Designing a minibinder for a HEAT repeat protein

An aspartate surrounded by arginines is the most distinctive residue of this site, which lies on a HEAT repeat domain-containing protein from Rhodothermales.

Target: MHPLHLRLADSTRGPIGAARDVAAEIAHDSDAFAVVVDGLAHPDEGGRNRSAWALDVATRSYPRRLAPHADALLAVAEADRNGGMLRRLLPSLLSRVPLTPTQARHVTDWALGILDRSRMADQANLLSALAAVALAHPDLAPGIVPRIHVALDHPAPSVRARARRLCARLDRRGLLPDS

Starting binder, 64 residues: SERQFEEDLAEFLREFLEDFRDYASISPEAAREFASELEREFREYFREGVSPDQVIRELRRLLR

That aspartate is the target's D56. Its arginine company includes R20, R60, R88, R119, R162 and R165, while P15, I16, W53, M85 and P157 offer nonpolar surface. The binder meets the site with helices 1 and 2. All structures here are computed, so read every effect on binding as a prediction, not a measurement. Mutations always belong to the binder, and "the parent" is the best design so far.

Design 1. E37Q with Y45A gives a large loss of predicted affinity. In the parent's helix 2, E37 hydrogen-bonds to target S158, and Y45 lies against target G84, M85 and R88. Alanine removes that ring and glutamine removes a charge, but the mutant has no reliable placement to show which matters.

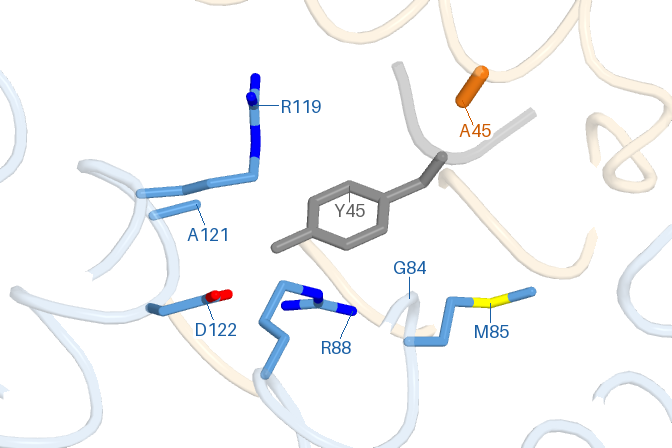
Y45A overlaid on the parent's pose near target M85, R88 and R119, with the old side chain gray, the new one orange and target residues blue. Here and below, any dashes link polar atoms that lie close in one sampled model; the text follows the consensus of the predictions, so the two can differ.

Design 2. With R14Y, E15Q and F16Y in helix 1, the binder is predicted to outbind the parent. R14 faces the like charge of target R60, whereas Y14 rests against it. E15 sits close to the acidic target D56; Q15 gives up a salt bridge to R88 but hydrogen-bonds to D56, keeping the bonds to S92, N125 and the R162 backbone. Y16 adds a hydrogen bond to the backbone of target A121. Relief of two repulsions plausibly helps, though the mutations share the credit. This becomes the parent.

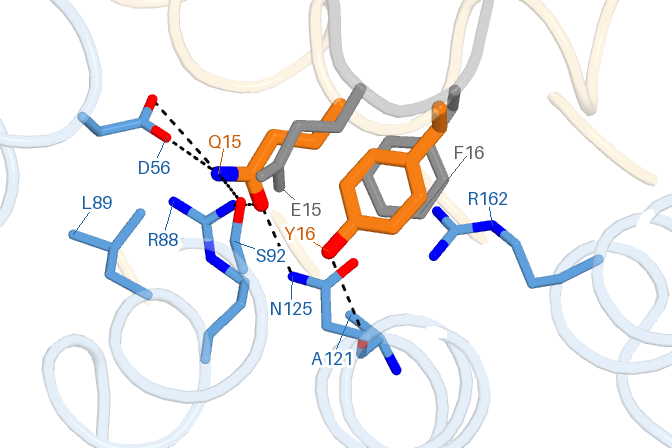
E15Q and F16Y with target D56, R88, S92, A121, N125 and R162.

Design 3. Here is the binder carrying D19E, Y23W and Y45F, which falls far below the parent in predicted binding. The pose moves. D19 pairs with target R162 and R165, but E19 pairs with R88 instead. W23 lacks the tyrosine's hydrogen bond to target R160, and F45 leaves the M85 region for P15 and W53. Even conservative mutations can together rearrange an interface.

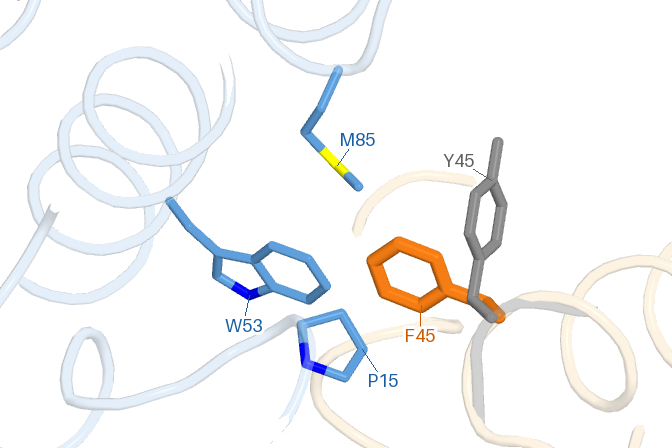
Y45F near target P15, W53 and M85, with the old binder overlaid on the new pose.

Design 4. Introduce F12E and D19Q and you get a steep decline in predicted binding, with no dependable pose. The parent's F12 leans on target R88. Glutamate could in principle pair with that arginine but sacrifices the ring, and Q19 lacks the charge for D19's two salt bridges.

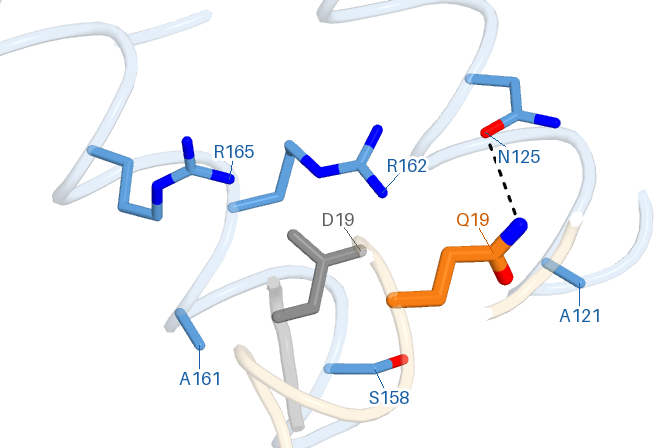
D19Q with target A161, R162 and R165.

Design 5. Think of Q15V, D19E and F34A as a major downgrade to predicted binding. No trustworthy pose emerges, so we reason from the parent. Valine cannot make Q15's side-chain hydrogen bonds, glutamate lengthens the acid at 19, and alanine removes the helix 2 ring covering target P157 and S158.

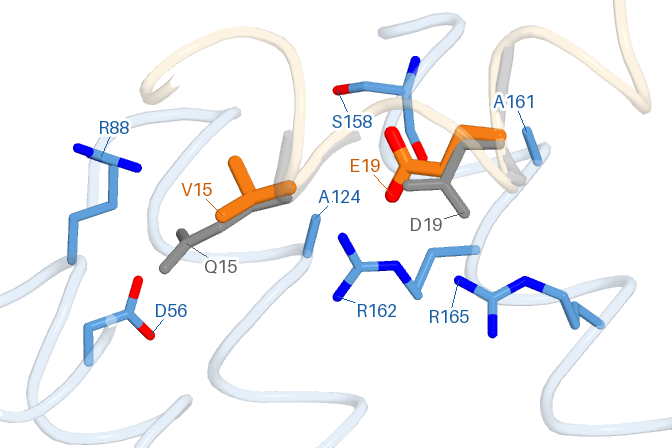
Q15V and D19E overlaid on the parent's pose near target D56, R88, R162 and R165.

Design 6. Given E7D, Y45N and F46L, the binder is expected to bind much less readily, and its placement is uncertain. E7 only grazes target R20. Y45, however, spans target G84, M85, R88 and R119, and F46 covers P15, I16, W53 and M85. Shrinking both neighbors may leave too much surface uncovered.

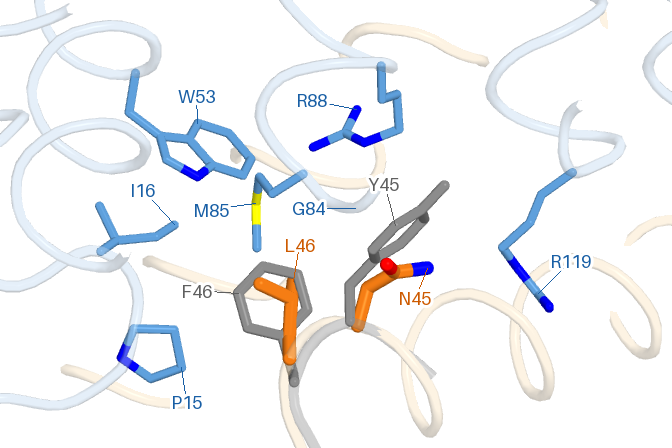
Y45N and F46L overlaid on the parent's pose near target P15, W53, M85 and R88.

Design 7. Q15R with E33K produces a large drop in predicted affinity. R15 forms a salt bridge with target D56, but it also approaches the positive R60, and the pose shifts. K33 loses E33's contact with target P157 and salt bridge to R160. One attractive pair apparently cannot pay for added positive charge among so many arginines.

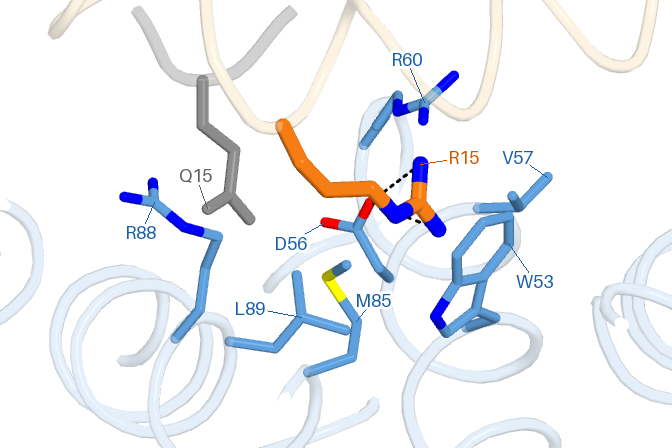
Q15R with target W53, D56, R60 and R88.

Design 8. With E11I and Y23W in place, the modeled binder underperforms the parent. I11 retains the packing against target I16, R20 and W53 but forfeits E11's salt bridges to R20 and R60. W23 stays on target P157 without hydrogen-bonding to R160, and Q15 loses its bonds to D56 and S92. Packing seems a poor substitute for these polar contacts.

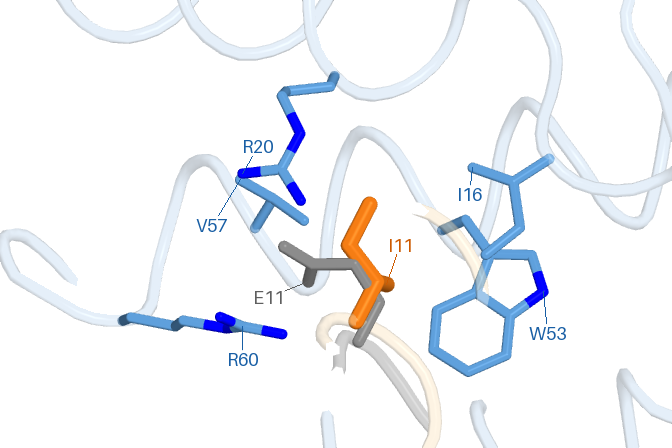
E11I with target I16, R20, W53 and R60.

Design 9. Next is the binder carrying D19E and Y23H, which is predicted to trail the parent badly and has no reliable pose. Histidine may not reach target R160 as tyrosine does. D19E recurs in large losses, suggesting that R162 and R165 suit the shorter acid, although it never appears alone.

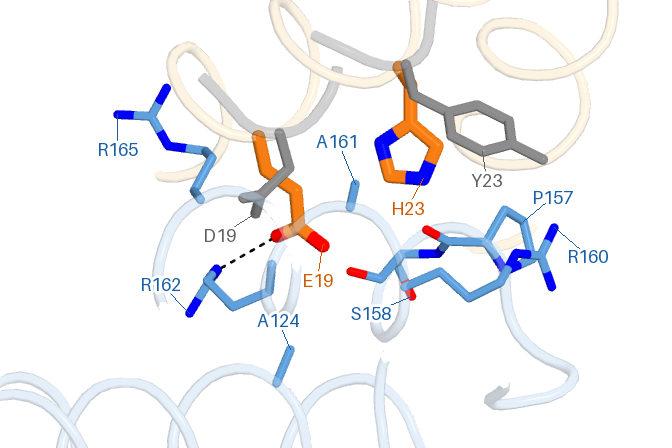
D19E and Y23H with target P157, R160, R162 and R165.

Design 10. Introduce E41D and E44A and predicted binding falls sharply, leaving the pose unresolved. In helix 2, E41 forms a salt bridge with target R119 and touches A121, while E44 lies against R119. Shortening one acid and removing the other probably weakens the hold on this loop.

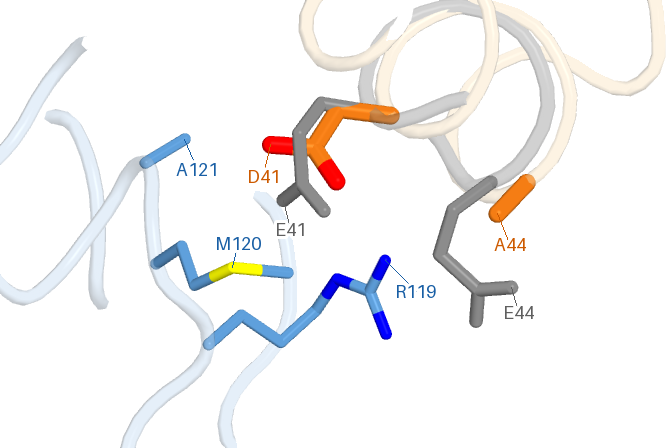
E41D and E44A overlaid on the parent's pose beside target R119, M120 and A121.

Design 11. Think of D8L and Y45E as a predicted upgrade to binding. D8 merely touches target I16, whereas L8 settles against P15 and W53, a natural home for leucine. E45 gives up the tyrosine's hydrogen bond to target D122 but stays on M85 and forms salt bridges with R88 and R119. Charge may supply what alanine, phenylalanine and asparagine cannot here. Both mutations carry forward.

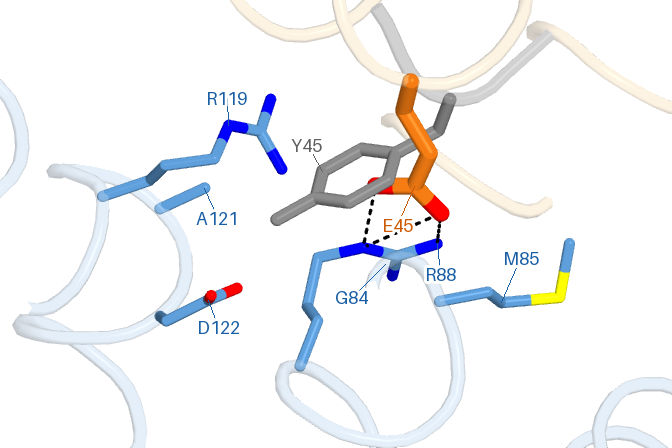
Y45E with target M85, R88, R119 and D122.

Design 12. Given L17A and L38F, the modeled binder binds the target more readily. Position 17 has no lasting target contact before or after. In helix 2, F38 reaches target S158, which leucine does not. Q15 also recovers its bond to S92, lost in the previous design, and Y16 gains one to N125. Repacking within the binder may seat helix 1 better. This is the new parent.

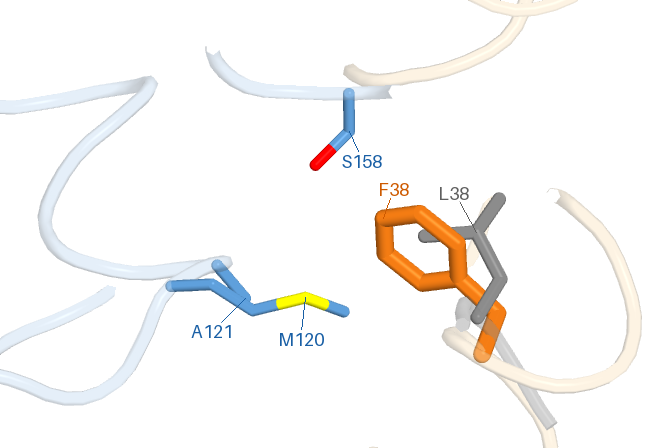
L38F with target M120, A121 and S158.

Design 13. I26K with E33R leaves predicted affinity about level. Neither residue at 26 holds a steady target contact. E33 by now only rests on target P157, without its earlier salt bridge, and R33 just brushes that proline. There seems little to lose here, and the parent stays.

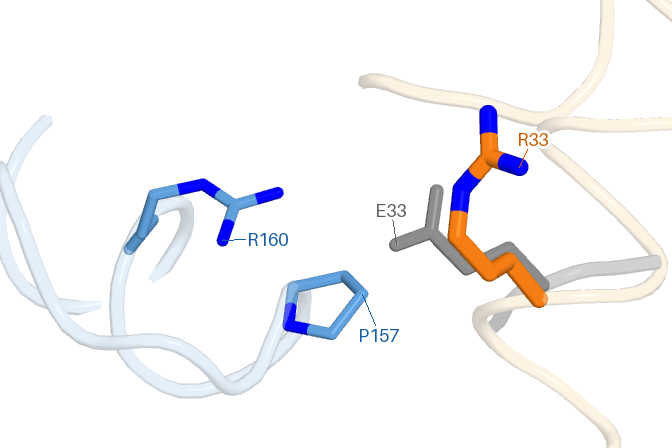
E33R with target P157 and R160.

Design 14. With Y23E and E37G in place, the binder roughly matches the parent in predicted binding. E23 remains on target P157 and exchanges the R160 hydrogen bond for a salt bridge with R164. G37 loses the hydrogen bonds to target S158, so these look dispensable, at least alongside E23. Neither mutation is kept.

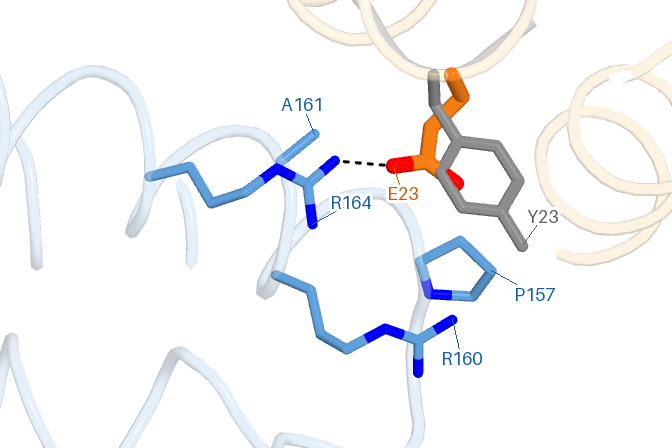
Y23E with target P157, R160, A161 and R164.

Design 15. Now consider the binder carrying Y23D and E33L, which is predicted to bind less well than the parent. D23 makes no lasting contact, L33 touches target M120 instead of P157, and the pose shifts. Aspartate may be too short to do what tyrosine or glutamate does at 23.

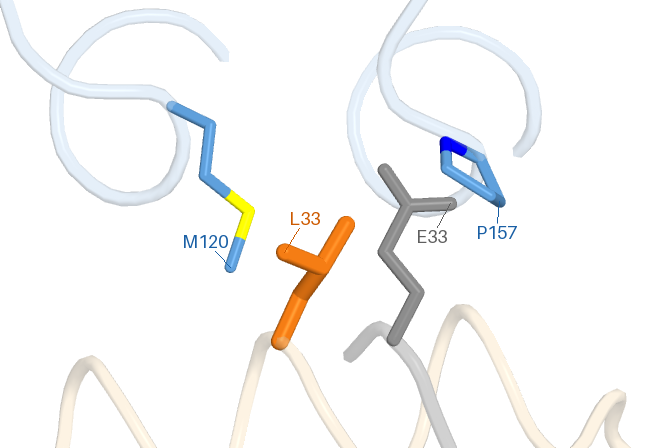
E33L near target M120 and P157, with the old binder overlaid on the new pose.

Design 16. Introduce L8Q, F34L and E41K and the prediction is a severe decline in binding, with no credible pose. Glutamine puts a polar group where L8 meets target P15 and W53, leucine replaces the ring over P157, and lysine reverses the charge facing R119. Any of these could contribute.

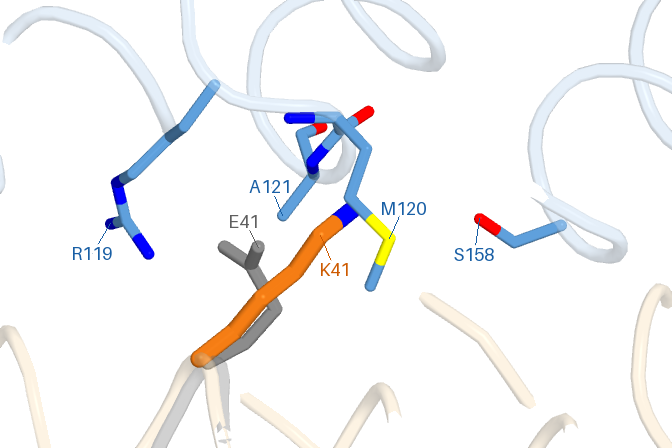
E41K overlaid on the parent's pose near target R119, M120 and A121.

Design 17. Think of E37D and E41R as a large step down in predicted binding. Again the pose is undetermined. Since position 37 tolerates glycine in design 14, suspicion falls more on R41, which would turn the salt bridge with target R119 into a repulsion.

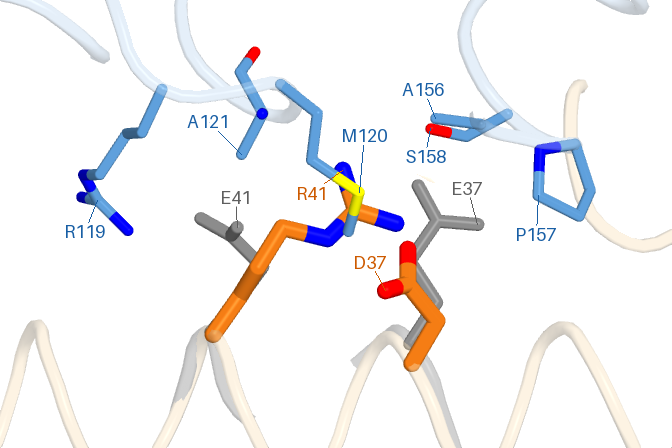
E41R and E37D overlaid on the parent's pose near target R119, A121 and S158.

Design 18. Given Y23E and E33R, the binder is expected to bind about as before. E23 again pairs with target R164 in place of the tyrosine's bond to R160, and R33 scarcely reaches P157. The trade appears even, so the parent stays.

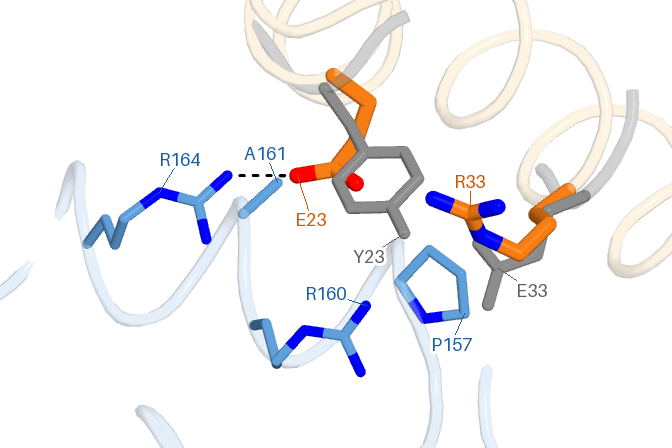
Y23E and E33R with target P157, R160 and R164.

The best overall is design 12, predicted to bind far better than the start. It carries D8L, R14Y, E15Q, F16Y, L17A, L38F and Y45E.

Final binder: SERQFEELLAEFLYQYAEDFRDYASISPEAAREFASEFEREFREEFREGVSPDQVIRELRRLLR

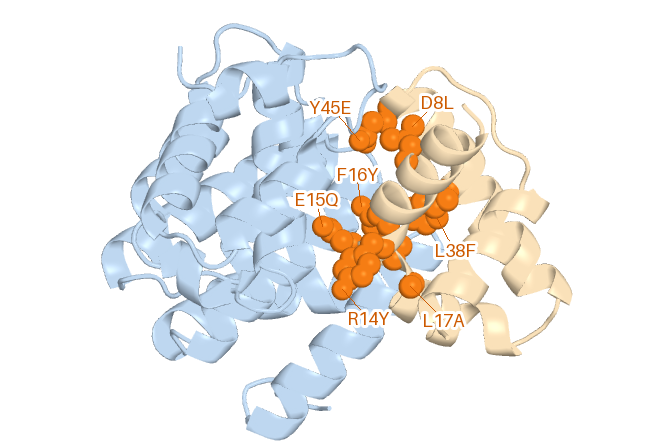
The final complex, target pale blue and binder pale orange, with side chains that differ from the start as orange spheres.

What does this target want? Mutations come in groups, so each preference is an inference. The predictions favor binder acids facing target arginines: E11 at R20 and R60, D19 at R162 and R165, E41 at R119, and E45 at R88 and R119. Beside target D56 they favor a neutral hydrogen bonder, Q15, with Y16 bonding to A121 and N125. They also favor packing by L8 and F46 at P15 and W53, F12 at R88, Y14 at R60, and F34 and F38 around S158.

Position 23 accepts tyrosine or glutamate, and positions 26, 33 and 37 allow some variation. The predictions argue against positive charge at 15 or 41, changing the length of the acids at 19 and 41, and shrinking the rings at 12, 34 and 46.